# Fitting a nanobody to a helical surface of 4-oxalocrotonate tautomerase

A surface that mixes oily and charged side chains asks two things of a binder: cover the hydrocarbon, and offer polar partners to any charged groups that lose their water. The site considered here, on 4-oxalocrotonate tautomerase from Paraburkholderia phenazinium, poses this problem across two helical stretches and an adjoining loop. The binder is a nanobody of 123 residues. All structures and binding outcomes described here are computed, and none comes from an assay.

Target sequence: MPGISVNLSGTPNAALSRTVARELTSLTCTLLDKKPVNTTVAVQYIALEDWFINEQSLAELGKNSFRLTVSITEGTNTKFQIAAYHKAAFELLSKLLDEVHPHSNVHVVECSAAGYGYEGVTQEYRHQHAS

Starting nanobody: QVQLVESGGGLAKPGGSLRLSCVATGTSIRLSTLGWYRQAPGKDRELVAEIRPVGRTKYADSVKGRFTISRDDAKNAVYLQMSDLKSEDTAVYYCNIDAGELVGGGFITENYWGQGTRVTVSS

Computed backbone of the complex, before any changes:
């Protein structure tokens, strides 16, 4: 971990996806003390016509938007680090997109070691059987 | 310390071409929105062209089809290729860098301006 999932408004753009993946990895590792080798990024696009704010589509509003979700292990980051991450992530994505709507948002989700895992095994189980 | 070095201005005849360059030091332009602005005598400074990190270019209506903005992130430079120059293009041209940079304590944004380079279009 971290696991990063980002929804971007618009049509798929390989160059933007590559840039977003690179920059979010760098940002997350720098501000949250994570390792690049443990960091994954998934980028998805939602058409402007299918993304609504107060019942109006982004196409009607003439805006873009993003939703960033970052999953991290509970207890590994301070509130100060998380607050700095929220600000920096919003500013980074706002530089990469045109006409960003203020509703664009960032969610940092803290997961317990019992709540996530790899290869079908929880991280809590791995910690209990490490040695 | 951030420095912007503009070059490529000068005298041109109507219908001619010039290429403006702006090279930045002390900051990376990789995550920056880059722009060229101009100010003619007695007029307000106006946007000529803008280019985003991974995104669209934007042009003033008066220069569309004649001017092209481009960037070279490896050289930390932004360019304005001006073609089919008109007397109305006479102005001081300013490079603008709306910088974004990741540092150890967060993501910093700052706005930098060049000193300006004069373009004169006359017969």
């Amino acid at each position: 971990m971290p696991g990063i999932s980002v929804n971007l408004s618009g049509t798929p753009n390989a160059a933007l996806s590559r840039t977003v993946a690179r920059e979010l990895t760098s940002l997350t590792c720098t501000l949250l003390d994570k390792k690049p080798v443990n960091t994954t990024v998934a980028v998805q696009y939602i058409a402007l016509e299918d993304w609504f704010i107060n019942e109006q589509s982004l196409a009607e509003l003439g805006k873009n938007s993003f939703r960033l979700t970052v999953s991290i292990t509970e207890g590994t980051n301070t509130k100060f680090q998380i607050a700095a991450y929220h600000k920096a992530a919003f500013e980074l994505l706002s530089k990469l997109l045109d006409e960003v709507h203020p509703h664009s948002n960032v969610h940092v989700v803290e997961c317990s070691a019992a709540g996530y895992g790899y290869e079908g095994v929880t991280q809590e189980y791995r910690h209990q059987h490490a040695s | 310390q951030v420095q912007l070095v503009e070059s490529g201005g000068g005298l041109a005849k109507p219908g001619g071409s010039l290429r403006l360059s702006c090279v930045a030091t002390g900051t990376s332009i990789r995550l920056s929105t880059l722009g060229w602005y101009r100010q003619a005598p007695g007029k307000d400074r106006e946007l000529v062209a803008e280019i985003r990190p991974v995104g669209r270019t934007k042009y003033a209506d008066s220069v569309k089809g004649r001017f092209t903005i481009s960037r070279d992130d490896a050289k930390n430079a932004v360019y304005l290729q001006m073609s089919d120059l008109k007397s109305e293009d006479t102005a001081v041209y300013y490079c603008n860098i709306d910088a974004g940079e990741l540092v150890g304590g967060g993501f910093i944004t700052e706005n930098y301006w060049g000193q300006g380079t004069r373009v004169t279009v006359s017969s």

Residues are numbered sequentially along each chain, not by an antibody scheme. In the starting model, the binder's CDR1 loop forms a salt bridge from R30 to target E23 and rests L31 against target E23 and L92. CDR2 sets V54 on target A15, L16 and T19, while its R52 and R56 both pair with target D98. CDR3 lays L102 and F107 on the helices, and its own D98 pairs with target K95.

Every mutation is in the binder. Each variant is built from and compared with the baseline, meaning the best design so far.

## Variant 1

R56->I + D98->E + G100->I gives a large predicted loss, and the baseline stands. No reliable pose emerges, so the new contacts are unknown. Isoleucine cannot reproduce the salt bridge from binder R56 to target D98, and glutamate lengthens the acid that pairs with target K95. Position 100, which only grazed K95, also acquires bulk. Any of these could contribute.

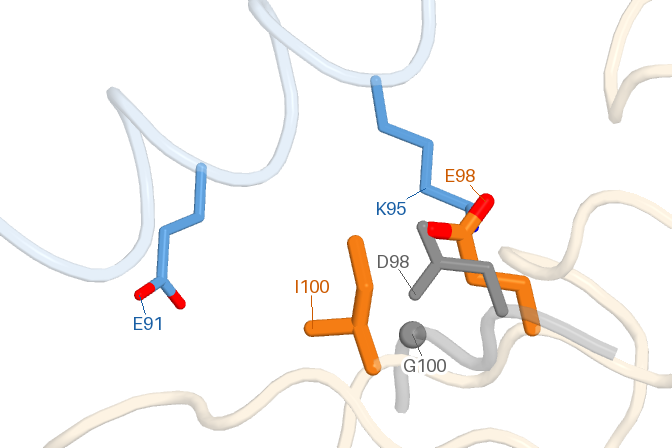
D98->E and G100->I near target E91 and K95, with old side chains in gray, new ones in orange and target residues in blue. Each close-up shows one of several predicted models, with close polar atoms joined by dashes; the text counts only contacts that most of the models share.

## Variant 2

P53->L is predicted to impair binding severely and is discarded. This CDR2 proline lies against target K95 and L96, whereas the leucine version has no dependable placement. Both residues are nonpolar, so shape is the likelier issue: proline is compact and restrains the backbone, while leucine projects farther and allows more motion.

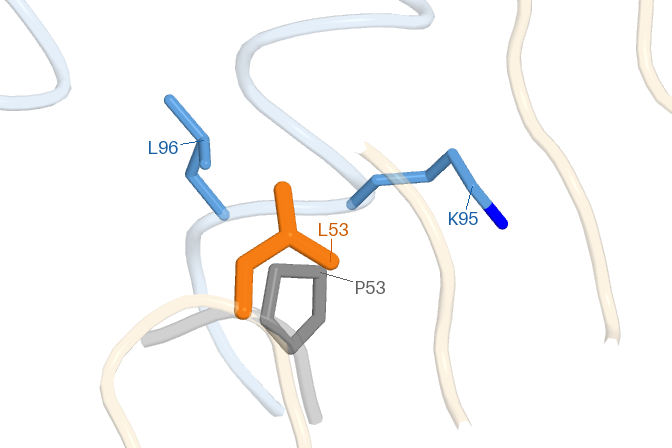
P53->L beside target K95 and L96.

## Variant 3

With A99->S + G100->L, computed binding goes up, and both mutations enter the baseline. The original CDR3 residues only brushed target K95. Now S99 has no steady contact, but L100 packs against that lysine, whose hydrocarbon stem can suit a nonpolar neighbor.

Binder T33 also gains a hydrogen bond to K95, and F107 reaches target L27, although L102 leaves target S26. The leucine is the plausible source of the gain, but it is not tested alone.

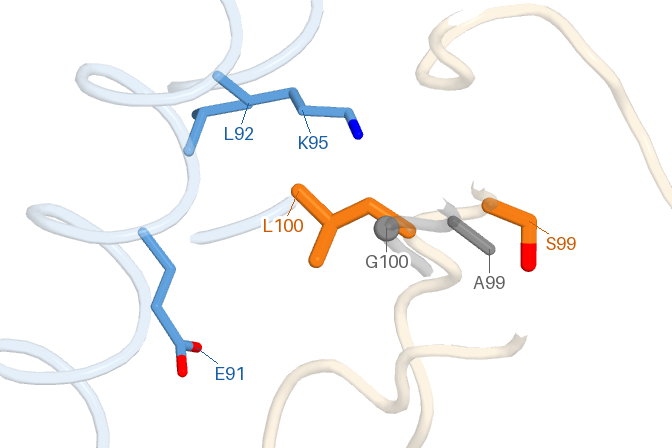
G100->L and A99->S with target E91, L92 and K95.

## Variant 4

R52->K leaves computed binding about level, so arginine stays. In CDR2, it donates hydrogen bonds to the target backbone at S94, K95 and L97. Lysine gives these up but packs against target D98 and forms a salt bridge with it. Binder R56 gains a bond to the backbone of target L96, while T33 loses its bond to K95. One polar arrangement apparently substitutes for another.

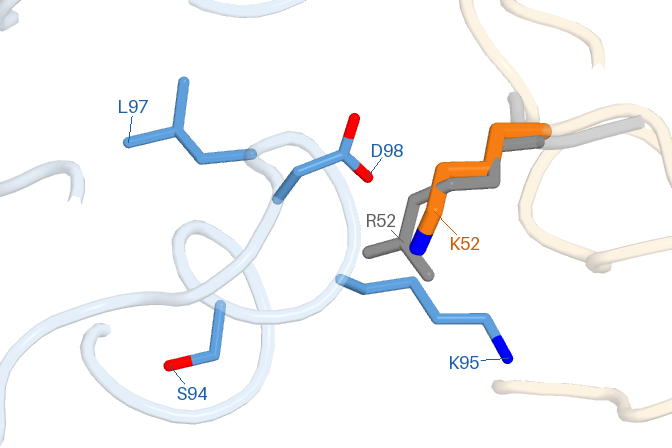
R52->K with target S94, K95, L97 and D98.

## Variant 5

R52->A + D98->S + L102->F is expected to be a much weaker binder and is set aside. Alanine cannot supply the bonds from binder R52 to the target backbone, serine cannot form a salt bridge with target K95, and phenylalanine enlarges the residue resting on target L27 and T30. With no trustworthy pose and several contacts at risk, the cause remains open.

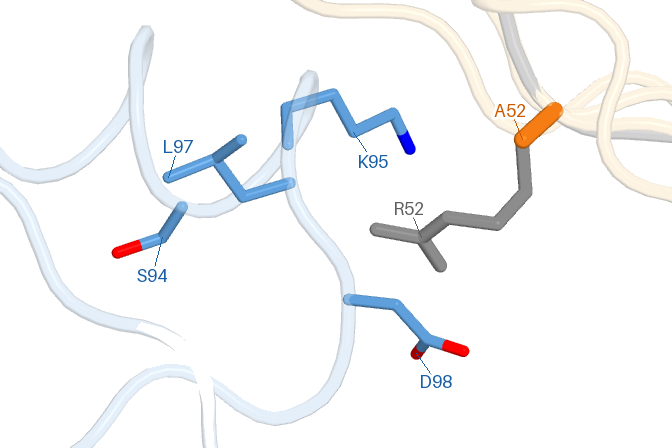
R52->A near target S94, K95, L97 and D98, with the variant laid onto the earlier design's pose.

## Variant 6

For R52->K + P53->S + F107->I, the modelled interaction gets far weaker, and none of the mutations is kept. The complex cannot be placed with confidence. Since K52 alone is tolerated, suspicion falls on losing the proline against target L96, the aromatic ring against target L27, A88 and L92, or both.

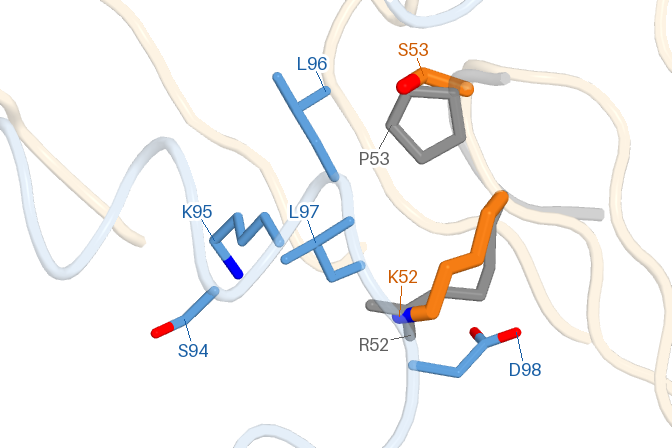
R52->K and P53->S with target S94, K95, L96, L97 and D98.

## Variant 7

R52->K + R56->S makes little predicted difference, leaving the baseline in place. Binder K52 retains a hydrogen bond to the backbone of target L97. At position 56, a hydrogen bond from serine replaces arginine's packing and salt bridge with target D98. A small hydroxyl group therefore seems an adequate partner for this acid.

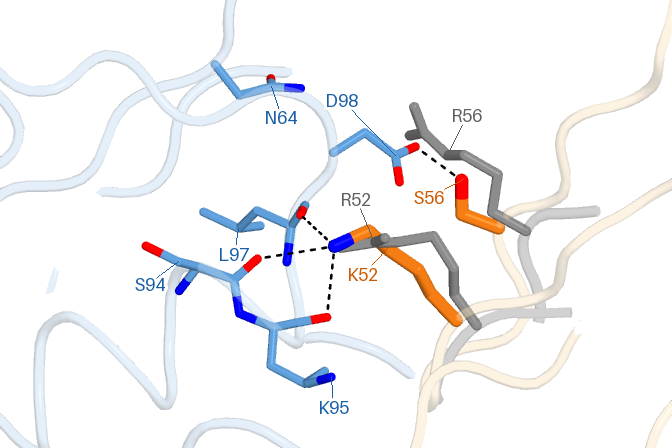
R52->K and R56->S with target N64, S94, K95, L97 and D98.

## Variant 8

Computed binding goes down with S32->D + L102->I + F107->T, and the variant is dropped. Binder position 32 still only skims target K95, and I102 preserves the packing on target L27 and T30. T107 keeps target A88 and bonds to E91, but no longer covers L27 or L92.

That lost nonpolar coverage is a reasonable explanation. However, the links from binder T33 to target K95 and from R56 to target D98 also disappear.

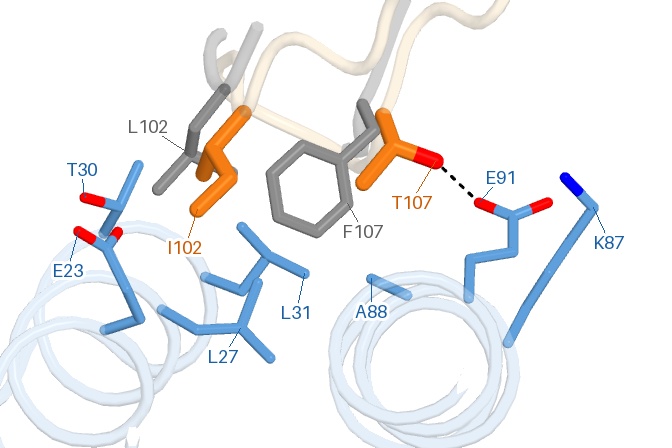
L102->I and F107->T with target E23, L27, T30, L31, K87, A88 and E91.

## Variant 9

T109->V has essentially no effect on predicted binding and is not adopted. Swapping a hydroxyl for a methyl group changes polarity, but neither CDR3 residue steadily touches the target. Binder T33 loses its bond to target K95, which suggests that this bond is not decisive alone.

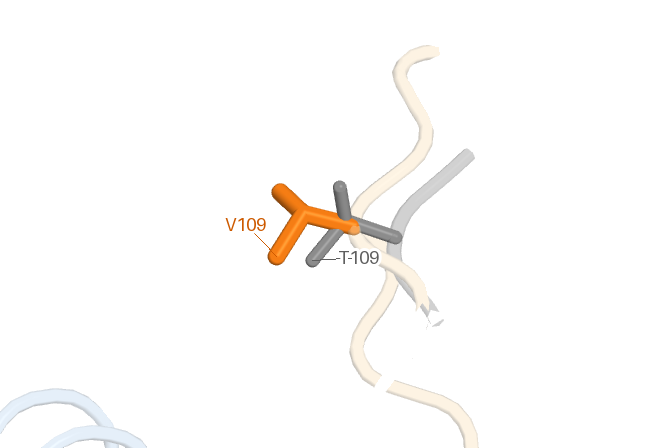
T109->V, with no target residue close enough to be drawn.

## Variant 10

L102->E brings a predicted loss, so leucine remains. Leucine packs on target L27 and T30, while glutamate holds no lasting contact, probably because a carboxylate is costly to remove from water onto a largely nonpolar patch. Elsewhere, binder T33 loses its bond to target K95, R56 loses its salt bridge to target D98, and binder E50 comes close to that same acid.

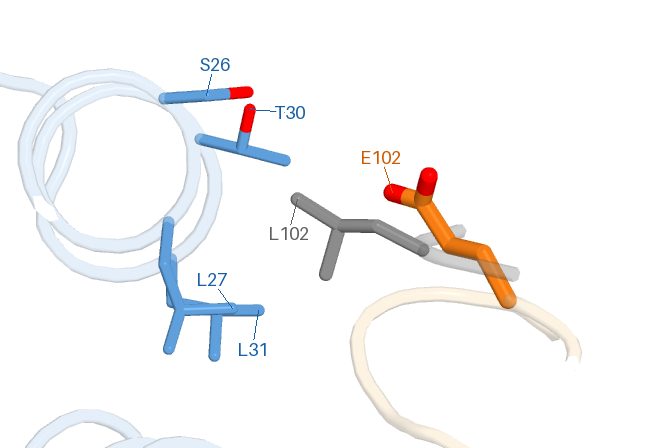
L102->E with target S26, L27, T30 and L31.

## Variant 11

E101->R is predicted to improve binding and joins the baseline. This CDR3 position has no steady contact with the target before or after the charge reversal. Longer-range electrostatics or a shift in loop preference might be responsible, but the contacts do not explain the gain.

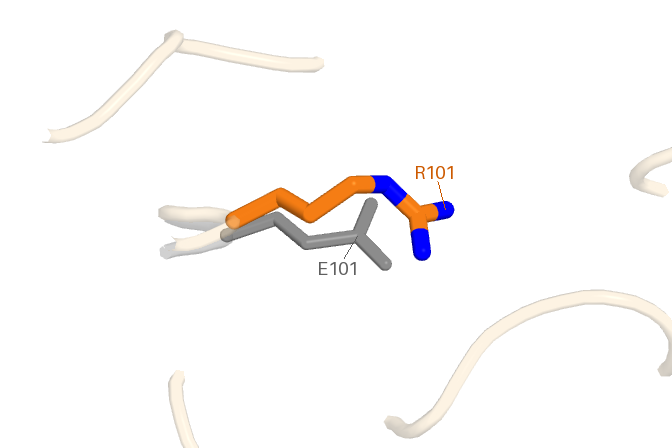
E101->R, with no target residue near enough to appear.

## Variant 12

With L102->Y + G106->R, computed binding falls sharply, and the baseline holds. Binder L102 had covered target L27, T30 and L31, with G106 just grazing L31. The variant yields no reliable pose. A larger ring, or a long charged side chain replacing a flexible glycine, may crowd this patch.

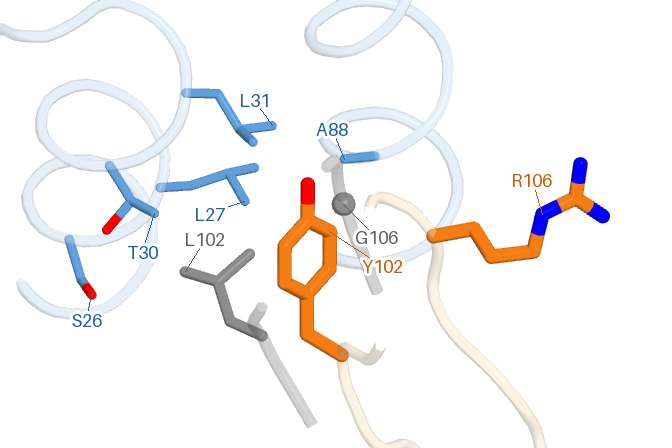
L102->Y and G106->R with target S26, L27, T30, L31 and A88.

## Variant 13

D98->N is expected to bind about as well as the baseline, which keeps its aspartate. The binder's backbone hydrogen bond to target K95 survives, and asparagine adds another hydrogen bond to that lysine. A neutral group of similar size apparently serves as well as the negative charge.

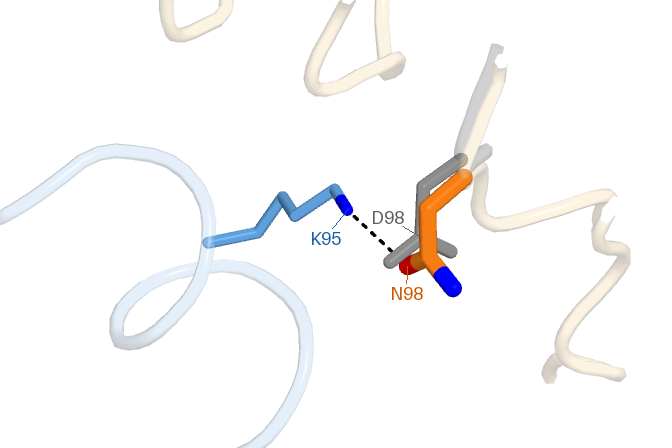
Binder D98->N beside target K95.

## Variant 14

I29->F + R52->K + N111->D produces a predicted gain, and all three mutations carry forward. Binder K52 bonds to the target backbone at K95 and L97 and packs on target D98, giving up arginine's bond to S94. Positions 29 in CDR1 and 111 in CDR3 make no steady target contact in either form. Because K52 alone was neutral earlier, indirect effects may matter, but the contacts do not identify the cause.

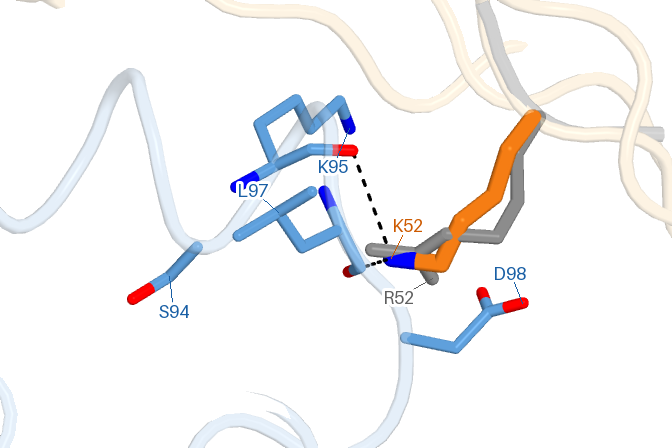
R52->K with target S94, K95, L97 and D98.

## Variant 15

L31->Q + K58->R + G105->F is predicted to impair binding greatly and is rejected. No dependable pose is found. Glutamine puts a polar amide where binder L31 packed on target E23 and L92, and phenylalanine adds a ring where G105 lightly touched target L31 and A84. Either seems a likelier cause than the conservative change at position 58, which had no steady contact.

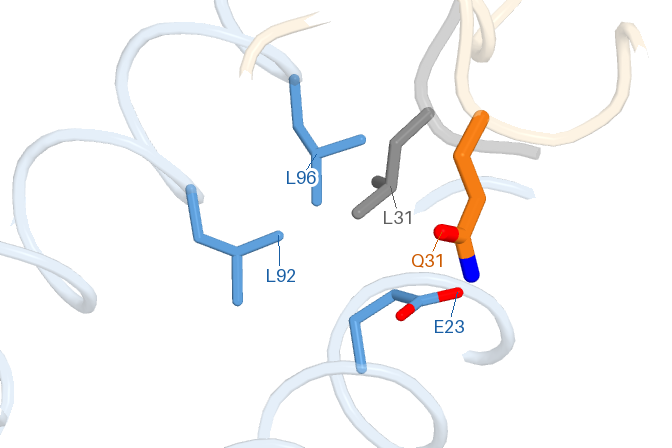
Binder L31->Q near target E23, L92 and L96, with the variant laid onto the earlier design's pose.

## Variant 16

The modelled interaction gets much weaker with R56->K + L102->W + V103->F, so the baseline is unchanged. Lysine retains the charge that faced target D98. The two large rings, however, land where binder L102 covered target L27, T30 and L31 and V103 brushed the latter two. Crowding is plausible, though there is no credible pose to confirm it.

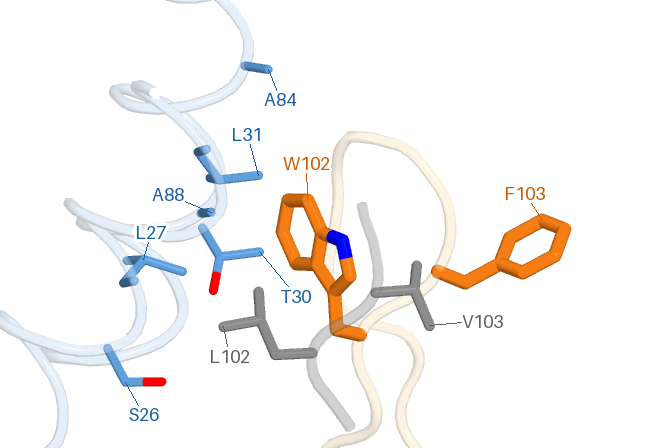
L102->W and V103->F with target S26, L27, T30, L31, A84 and A88.

## Variant 17

R56->S + S99->A + G104->E is expected to be a stronger binder and becomes the baseline. Binder S56 hydrogen-bonds to target D98 in place of arginine's salt bridge and packing. The restored A99, like serine, only grazes target K95, and E104 loses glycine's faint contact with target L31.

Binder K52 shifts a backbone bond from target K95 to S94 and stops packing on target D98. These exchanges do not clearly account for the gain, and no single mutation can be credited.

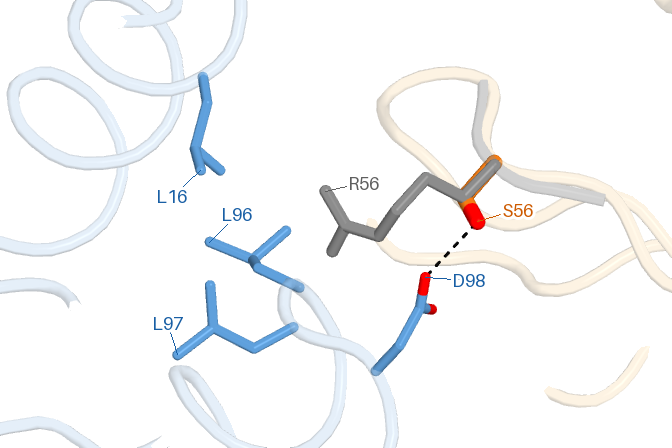
R56->S with target L16, L96, L97 and D98.

## Variant 18

R30->G causes a large predicted loss, and arginine is retained. This CDR1 residue forms a salt bridge with target E23, despite lying near the like charge of target R22. Glycine makes no steady contact and may also loosen the loop. Binder K52 gains a backbone bond to target K95 and packing on L97 and D98, but loses its salt bridge to D98. The pairing with E23 appears to be worth the nearby repulsion.

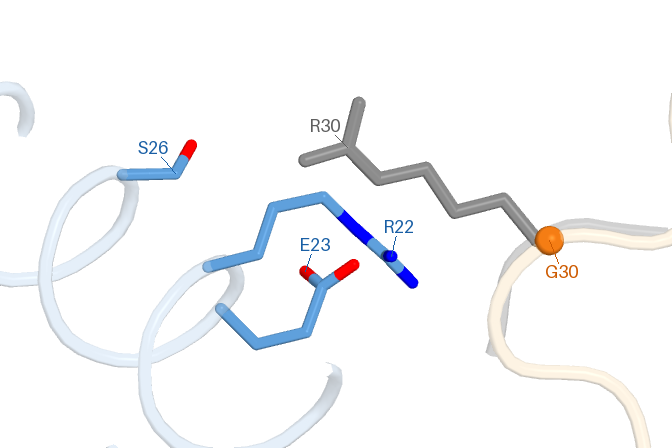
R30->G with target R22, E23 and S26.

## The resulting design

Variant 17 is the best overall, with a confidently modelled interface and a large predicted gain over the start. It carries I29->F + R52->K + R56->S + G100->L + E101->R + G104->E + N111->D.

Final nanobody: QVQLVESGGGLAKPGGSLRLSCVATGTSFRLSTLGWYRQAPGKDRELVAEIKPVGSTKYADSVKGRFTISRDDAKNAVYLQMSDLKSEDTAVYYCNIDALRLVEGGFITEDYWGQGTRVTVSS

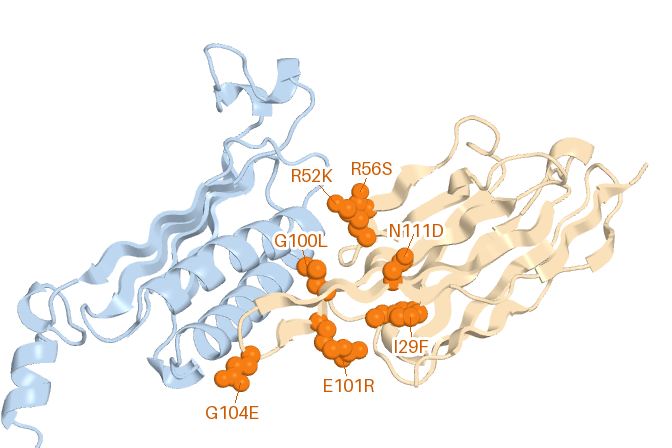
The final complex, with the target in pale blue, the binder in pale orange and side chains that differ from the start as orange spheres.

## What this target wants from a binder

The predictions favor nonpolar side chains fitted to the helices. Binder L102 covers target L27, T30 and L31, F107 spans L27, A88 and L92, and L100 lies against E91 and K95. The compact P53 suits target L96. Binder L31 and V54 complete the packing, although L31 is never changed alone and V54 is never varied.

Among polar contacts, the predictions favor keeping binder R30 opposite target E23. Position 52 can be arginine or lysine, addressing the target backbone from S94 to L97 and the acid D98, while serine suffices at 56. Aspartate or asparagine at binder 98 serves target K95.

The clearest changes to avoid are glycine at binder 30, leucine at 53 and glutamate at 102. Aromatic rings at 102, added bulk at 103, 105 or 106, and smaller residues at 107 also accompany predicted losses, though only in combination with other mutations. Arginine at 101 is favored without a steady contact, so positions outside the interface also deserve testing.